Nanobody mutations at the interface with tetrahydromethanopterin S-methyltransferase subunit A

A tyrosine on a β-strand, flanked by a loop and a short helix, marks this site on tetrahydromethanopterin S-methyltransferase subunit A from Nitrososphaerota. All structures and binding effects described here are computed, not measured.

Target sequence, possibly a single domain: MANITFIKKLENIAGRLCEILIPIKDEYFIGKGKTVAICTLSSMDLLQTIARTEGVMNRILIVGRLLSENKGIDTLIKFTLKHPELRYIVVCGNDVKGHQSGQALLSLYRNGVSRDSKIIGATGPQPFLTHLHADIESFRKQITIYDLIKCGELETVKATLSSFGH

Starting nanobody: QVKLEESGGGLVQAGRSLRLSCAASEHFDSLLFIGWFRQAPGKERESVAVIHGFNGRASYADSVKGRFTISRDNAKKTLYLQMNSLKPEDTAVYYCAALGSRDNSRVSWGQGTQVTVSS

Predicted structure:
Amino acid sequence: MANITFIKKLENIAGRLCEILIPIKDEYFIGKGKTVAICTLSSMDLLQTIARTEGVMNRILIVGRLLSENKGIDTLIKFTLKHPELRYIVVCGNDVKGHQSGQALLSLYRNGVSRDSKIIGATGPQPFLTHLHADIESFRKQITIYDLIKCGELETVKATLSSFGH
Amino acid sequence: QVKLEESGGGLVQAGRSLRLSCAASEHFDSLLFIGWFRQAPGKERESVAVIHGFNGRASYADSVKGRFTISRDNAKKTLYLQMNSLKPEDTAVYYCAALGSRDNSRVSWGQGTQVTVSS
């Protein structure tokens, strides 16, 4: 009885300490806009810089990383189809070594998939998607991708967002 | 690296027109975008009119729609902004800007040309 109560108190203290000592770690941040998504690939510092930039967050729907050539892209497709007002994806930051998730996303946009749902031209190890081909094609028609891979410059990202108008 | 140089700015009365030009050192091939941006005192730089590489179409800021027209002459490597029915709130430094699809690490900016619209 006393050991169980003591263990629960320790769990509460540890949880609060983690909240204080470890910054809120978020794979993505939701903005107030509707038409633009930003994908920072492996770049966490660029993600956090964008997330704290109110002018950018007011313009975009979401900013997040893309870490895999399969699950990450499947998730992005699902998200995009659930948000029919989304029109632009800006891909920036450093691509993921090994996975090449940014290269895979651009290859999907440009070339599509084979009969077995392999992204044509992707160089990552497992570039296979799980969506129906019709859903993949709907994704490709819905959005335009701006290739800013290797760009870590906030001002270039801001100018690109501005170029879309409102 | 493309070099951009603006001209055509100046002082003009409200309701009048100006035409800005932007000379490029290279042809406008393989661009993500090329366009006009402006920065008024105390404000952030904003897009005014942009031609997109993916469809060749222009987009405009809401504040200038119907008054400003962007165009380009690929043979002359020149971008234009026709500014009609100018208002005092159009007062700003106007910049030509381009982002290449091959060299997308940063936007190429001109030095800017001042447009001042008096009431």
């Amino acid at each position: 009885m006393a050991n169980i109560t003591f263990i629960k108190k320790l769990e509460n203290i540890a949880g609060r300490l983690c909240e204080i000592l470890i910054p809120i770690k978020d794979e993505y941040f939701i903005g107030k806009g509707k038409t633009v998504a930003i994908c920072t690939l492996s770049s966490m510092d660029l993600l956090q810089t964008i997330a704290r930039t109110e002018g950018v967050m007011n313009r975009i729907l979401i900013v997040g990383r893309l870490l895999s050539e399969n699950k990450g892209i499947d998730t992005l497709i699902k998200f995009t189809l659930k948000h029919p007002e989304l029109r632009y994806i800006v891909v920036c930051g450093n691509d993921v070594k090994g996975h090449q998730s940014g290269q895979a996303l651009l290859s999907l946009y440009r070339n599509g998939v084979s009969r077995d749902s392999k992204i044509i031209g992707a160089t990552g190890p497992q570039p296979f998607l799980t969506h129906l081909h019709a859903d993949i094609e709907s994704f490709r028609k819905q959005i335009t991708i701006y290739d800013l891979i290797k760009c870590g410059e906030l001002e270039t990202v801001k100018a690109t967002l501005s170029s879309f108008g409102h | 690296q493309v070099k951009l140089e603006e001209s055509g700015g100046g002082l003009v009365q409200a309701g009048r027109s100006l035409r800005l030009s932007c000379a490029a050192s290279e042809h406008f091939d393989s661009l993500l975008f090329i366009g006009w941006f402006r920065q008024a005192p105390g404000k952030e730089r904003e897009s005014v009119a942009v031609i997109h590489g993916f469809n060749g179409r222009a987009s405009y800021a809401d504040s200038v729609k119907g008054r400003f027209t962007i165009s380009r002459d690929n043979a002359k490597k020149t971008l234009y902004l026709q500014m009609n029915s100018l208002k005092p709130e159009d007062t700003a430094v106007y910049y030509c800007a381009a982002l290449g699809s091959r060299d997308n690490s940063r936007v190429s900016w001109g030095q800017g040309t001042q447009v001042t619209v008096s009431s």

Numbering is sequential along each chain and follows no antibody scheme. All mutations are in the nanobody. Initially, its L32, H52 and F54 surround the tyrosine, target Y146. Nanobody F33, S47, V50, S59 and V107 meet the target helix, while L99 and N104 reach the loop at target L148. Each candidate is made from, and compared with, the best design so far.

H52N replaces a CDR2 histidine that hydrogen-bonds to target Y146 and the S163 backbone and rests against S163 and F164. Predicted affinity is essentially unchanged, and the starting design is kept. Asparagine preserves both hydrogen bonds but not the packing. Nanobody S47 loses target S162, which new contacts elsewhere may offset.

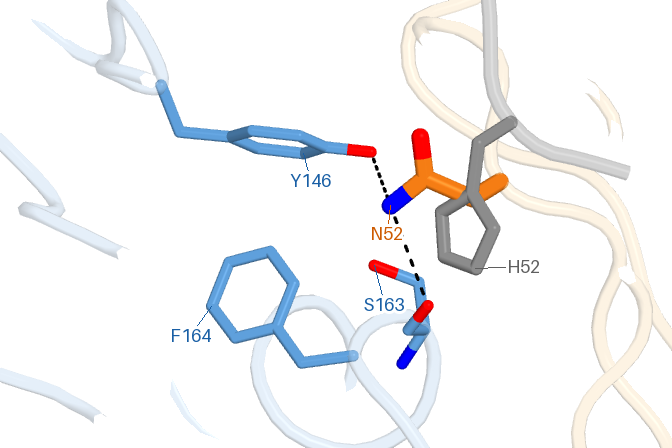
H52N beside target Y146, S163 and F164, with the old side chain gray, the new one orange and target residues blue. The close-ups each come from a single predicted structure, whose polar contacts are dashed; some don't hold up in repeat predictions, and the text doesn't count them.

L32Q/S105P changes a CDR1 leucine lying against target Y146 and a CDR3 serine that grazes target C151, E153 and T156. Predicted binding is weaker. The complex cannot be modelled reliably, and this candidate alone does not separate the two mutations.

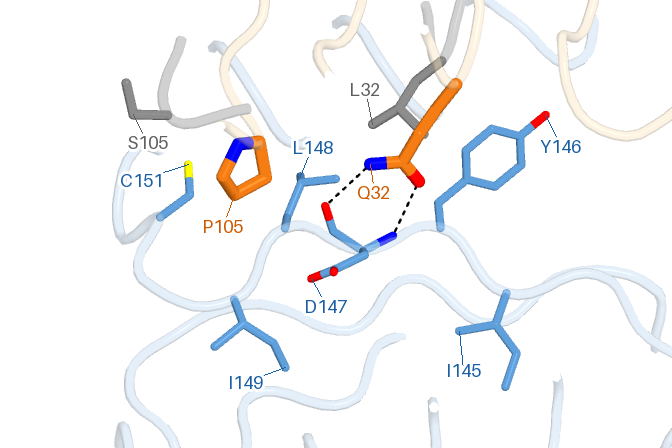
L32Q/S105P with target residues I145 to I149 and C151.

L32R/V107G alters the same leucine and a CDR3 valine touching target T156. Predicted affinity falls sharply, and no dependable arrangement emerges. Introducing a charge beside the tyrosine ring or removing the valine side chain could each cost nonpolar contact.

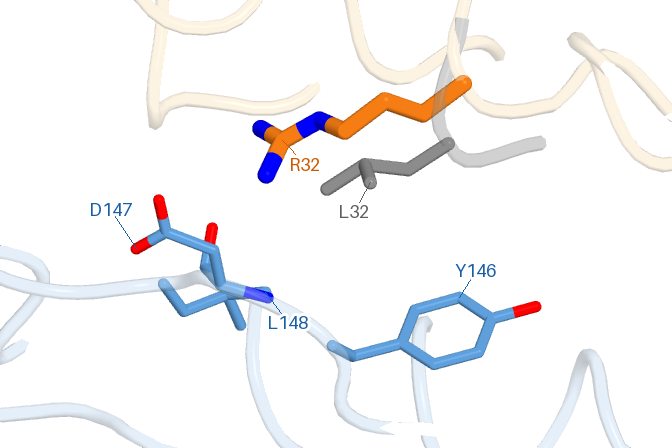
L32R near target Y146, D147 and L148, with the models superimposed.

S105P by itself replaces the serine at the fringe of target C151, E153 and T156. Predicted affinity increases greatly, making this the best design so far. The proline nestles against target L148 and C151. Nanobody R106 now reaches target E153 and V107 reaches A159, although N104 loses D147 and L148. The ring probably supplies nonpolar surface while stiffening CDR3. This also implicates L32Q in the earlier pair's decline.

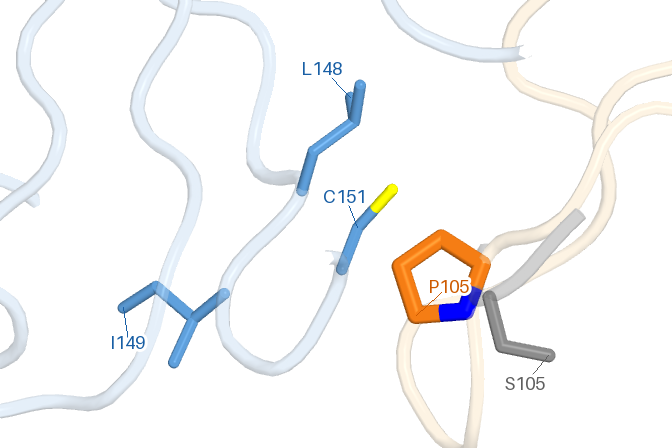
S105P with target L148, I149 and C151.

H52N, now alongside P105, again replaces the histidine bonded to target Y146 and S163. Here it is predicted to be highly damaging. The nanobody repositions, N52 finds no consistent partner, and S47 again loses target S162. Asparagine's adequacy evidently depends on the surrounding sequence, for reasons the contacts leave unclear.

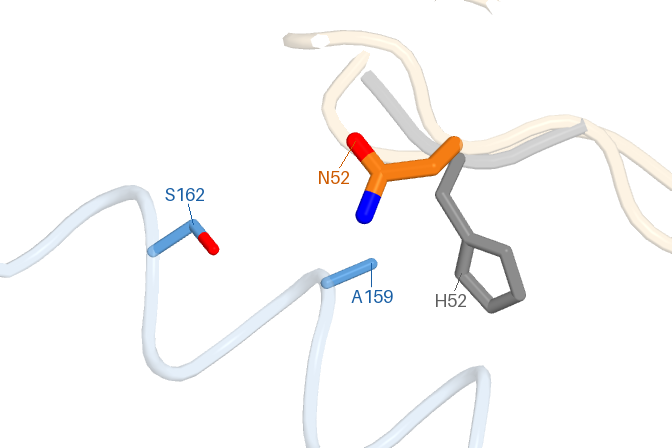
H52N near target A159 and S162, with the models superimposed.

H52E puts an acid in place of that histidine, between target Y146, S163 and F164. Predicted binding is much weaker, with no trustworthy placement. Glutamate normally cannot donate a hydrogen bond to a backbone carbonyl, as histidine and asparagine can, and its charge may be costly to bury.

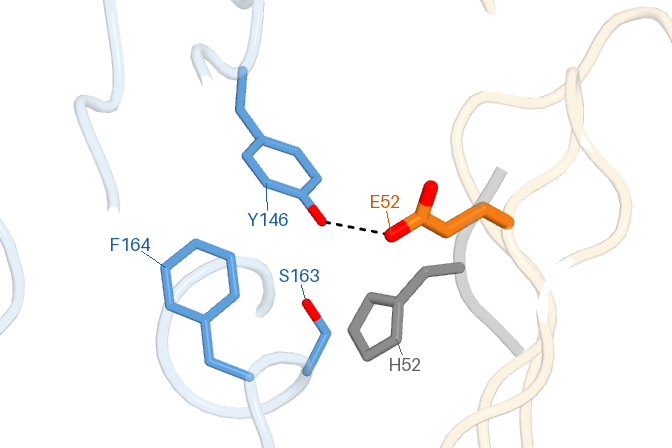
H52E with target Y146, S163 and F164.

R106Q removes the CDR3 arginine that forms a salt bridge with target E153. Predicted affinity decreases steeply. The nanobody settles differently, with Q106 hydrogen-bonding to target R110, while nanobody H52 and S59 lose their bonds to the target S163 backbone. The charge pair may help hold the whole interface in register.

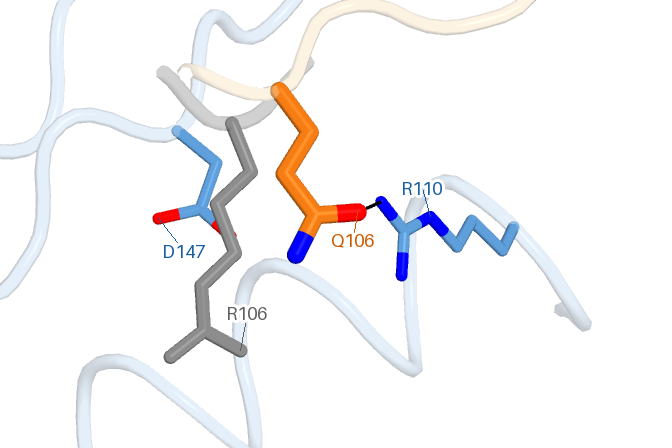
R106Q near target R110 and D147, with the models superimposed.

F54D replaces a CDR2 phenylalanine lying across target Y88, T144 and Y146. It is predicted to weaken binding. The aspartate makes no lasting contact, probably because a short, charged side chain cannot cover this largely aromatic strand surface.

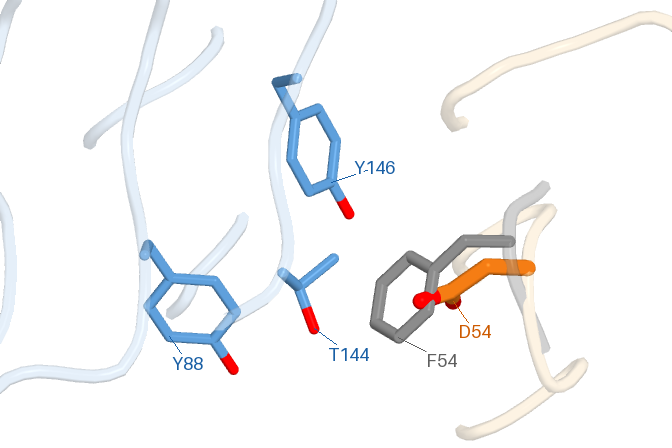
F54D with target Y88, T144 and Y146.

H52E/F54S changes both CDR2 rings that contact target Y146. Predicted affinity drops substantially, and the binding mode becomes uncertain. H52E alone already has such an effect, so the serine's contribution is unknown.

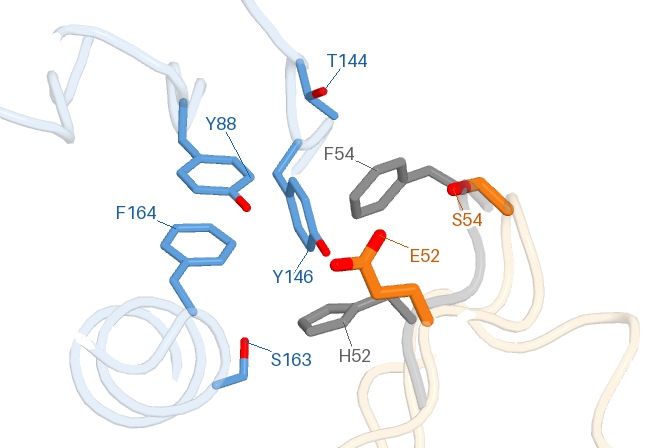
H52E/F54S with target Y88, T144, Y146, S163 and F164, with the models superimposed.

V107S replaces the valine that now touches target T156 and A159 and hydrogen-bonds to T156 through its backbone. The mutation is predicted to be severely damaging, and no reliable complex forms. Serine could in principle keep the backbone bond, so lost nonpolar packing is the likelier cause.

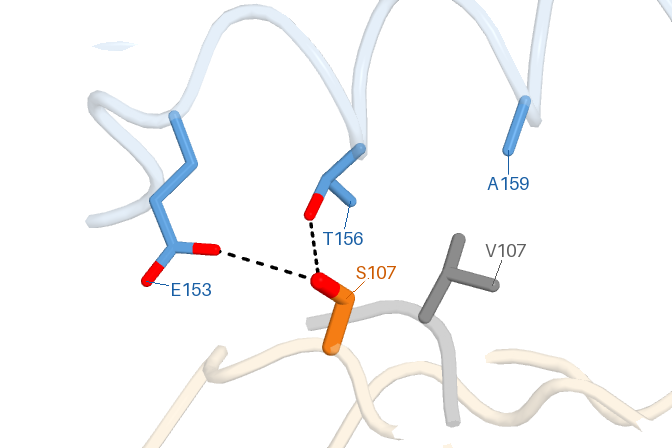
V107S with target E153, T156 and A159.

F54I/V107F exchanges the ring over target Y88, T144 and Y146 for a branched chain, and the valine at target T156 and A159 for a ring. Predicted binding is far weaker. F107 retains both helix neighbours, but the nanobody moves, I54 has no steady partner, and R106 loses target E153. Hydrophobicity alone seems insufficient, although either change in shape could be responsible.

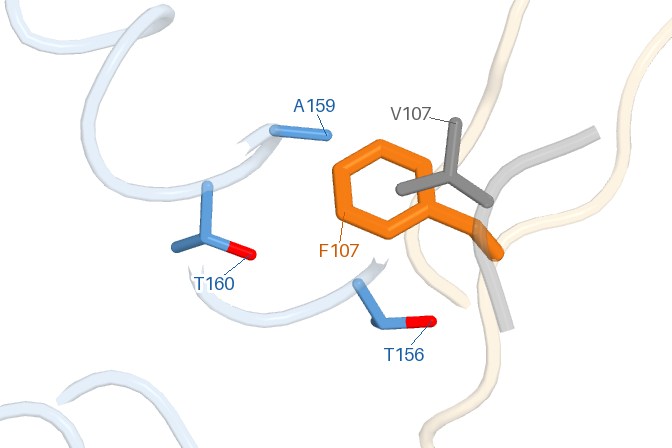
V107F with target T156, A159 and T160.

D103K/N104P alters a CDR3 aspartate that brushes target K150 and an asparagine now without a regular partner. Predicted affinity rises, and this candidate, retaining P105, becomes the best design so far. K103 forms a salt bridge with target D147 and hydrogen-bonds to its backbone, while P104 leans on target K150. Charge complementarity and a stiffer loop may both help, but their shares cannot be separated.

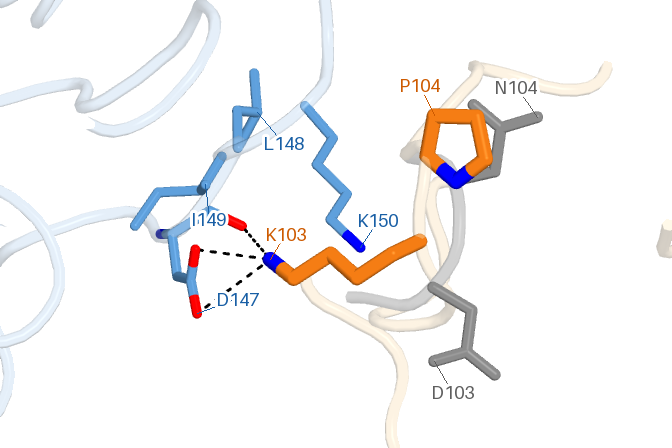
D103K/N104P with target D147, L148, I149 and K150.

F33D replaces a CDR1 phenylalanine covering target A159, T160 and S163. It is predicted to weaken binding considerably. The aspartate hydrogen-bonds to target Y146 and S163, but nanobody L32 loses Y146, and S47 and S59 lose bonds to the helix backbone. The new polar contacts apparently cannot make up for a ring on the helix face.

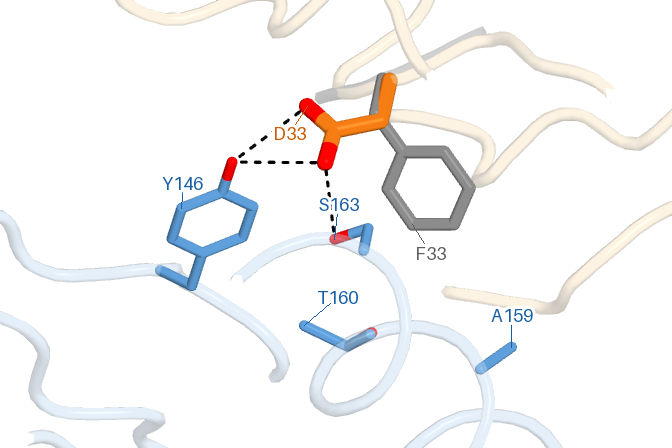
F33D with target Y146, A159, T160 and S163.

K103I/V107W changes the lysine paired with target D147 and the valine, which now contacts target E155, T156 and A159. Predicted affinity falls a long way, leaving no credible complex. Isoleucine cannot form the salt bridge, and tryptophan may crowd the helix; either could account for the result.

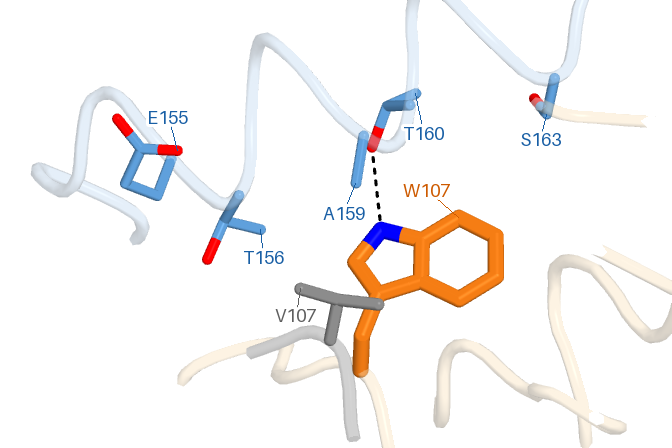
V107W with target E155, T156, A159, T160 and S163.

P104I/R106G replaces the proline against target K150 and the arginine paired with target E153. Predicted binding is much weaker, and the nanobody's position is unresolved. The pair removes a salt bridge and probably loosens CDR3, though neither mutation is isolated.

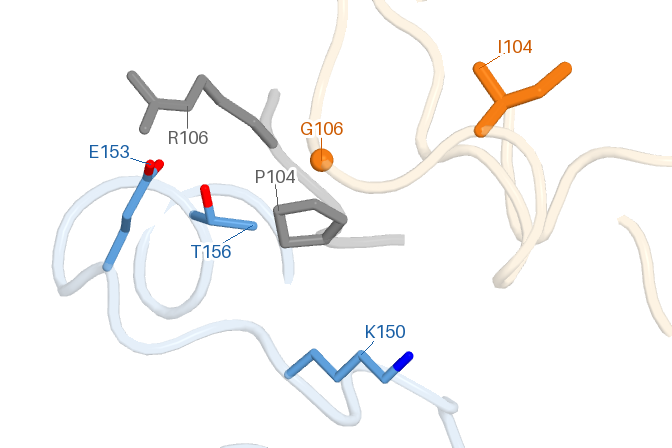
P104I/R106G with target K150, E153 and T156.

R106P substitutes proline for the same arginine opposite target E153. Predicted affinity decreases markedly. P106 only skims target T156, and hydrogen bonds disappear between nanobody K103, V107 and W109 and target D147, T156 and E155, respectively. Like glutamine and glycine, proline lacks the positive charge, and it may also distort the loop.

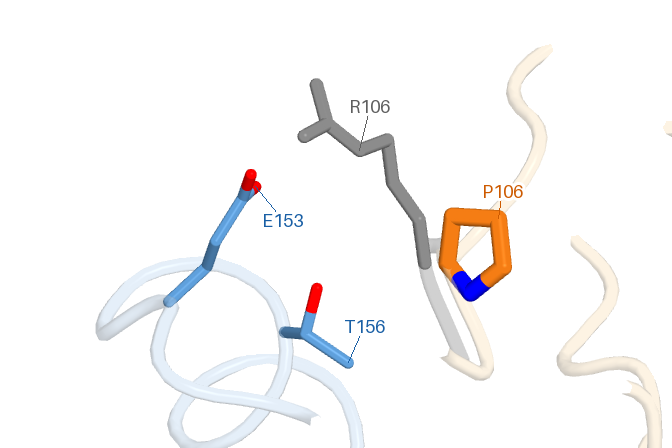
R106P with target E153 and T156.

F33A/V107T changes two helix contacts, the ring on target A159, T160 and S163 and the valine on target E155, T156 and A159. The pair is predicted to be very damaging and yields no dependable model. Both mutations reduce nonpolar surface, so the result cannot show whether the valine-shaped threonine would suffice alone.

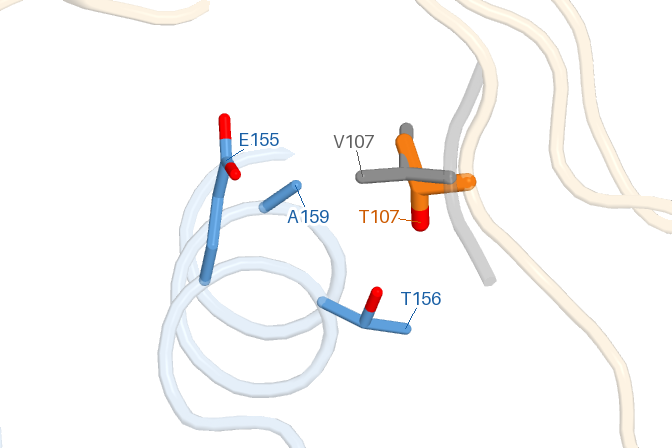
V107T with target E155, T156 and A159, with the models superimposed.

K103R/P104S replaces the lysine bonded to target D147 and the proline beside target K150. Predicted affinity falls sharply, with no reliable binding mode. Since the charge is preserved, lost proline rigidity or a poor fit of arginine's bulkier tip may be responsible.

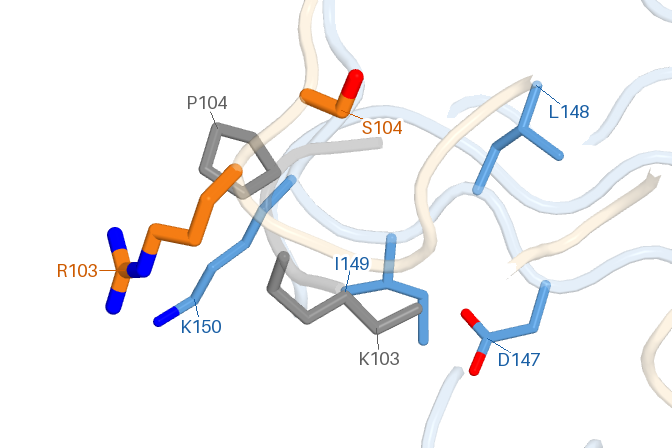
K103R/P104S with target D147, L148, I149 and K150.

The best design overall carries D103K/N104P/S105P. Its interface is modelled with confidence, and its predicted binding is much stronger than that of the starting nanobody.

Final nanobody: QVKLEESGGGLVQAGRSLRLSCAASEHFDSLLFIGWFRQAPGKERESVAVIHGFNGRASYADSVKGRFTISRDNAKKTLYLQMNSLKPEDTAVYYCAALGSRKPPRVSWGQGTQVTVSS

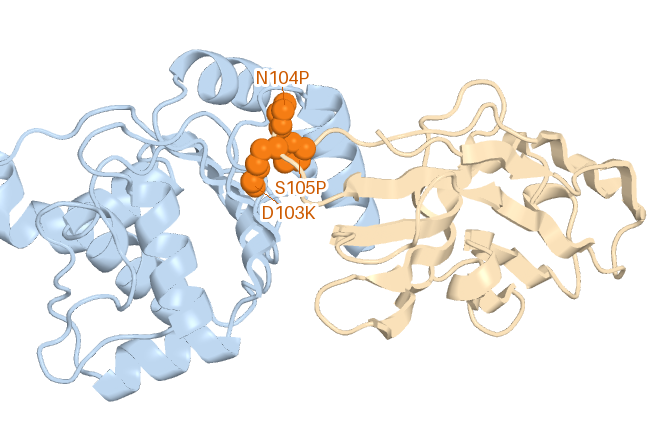
The final complex, with the target pale blue, the nanobody pale orange and side chains that differ from the start as orange spheres.

Against the target strands around Y146, the predictions favor leucine at nanobody position 32, phenylalanine at 54, and histidine at 52 to link Y146 with the S163 backbone. Against the target helix, they favor phenylalanine at 33 and a compact, nonpolar valine at 107, with hydrogen bonds from nanobody S47, S59 and W109 left intact. Along the target loop, they favor prolines at 104 and 105, meeting K150, L148 and C151, flanked by lysine at 103 for target D147 and arginine at 106 for target E153. The clearest things to avoid are acids at nanobody positions 33, 52 and 54, serine at 107, and loss of the arginine at 106. Polar residues at 32 and bulky rings at 107 also look unfavorable, although they appear only in paired mutations.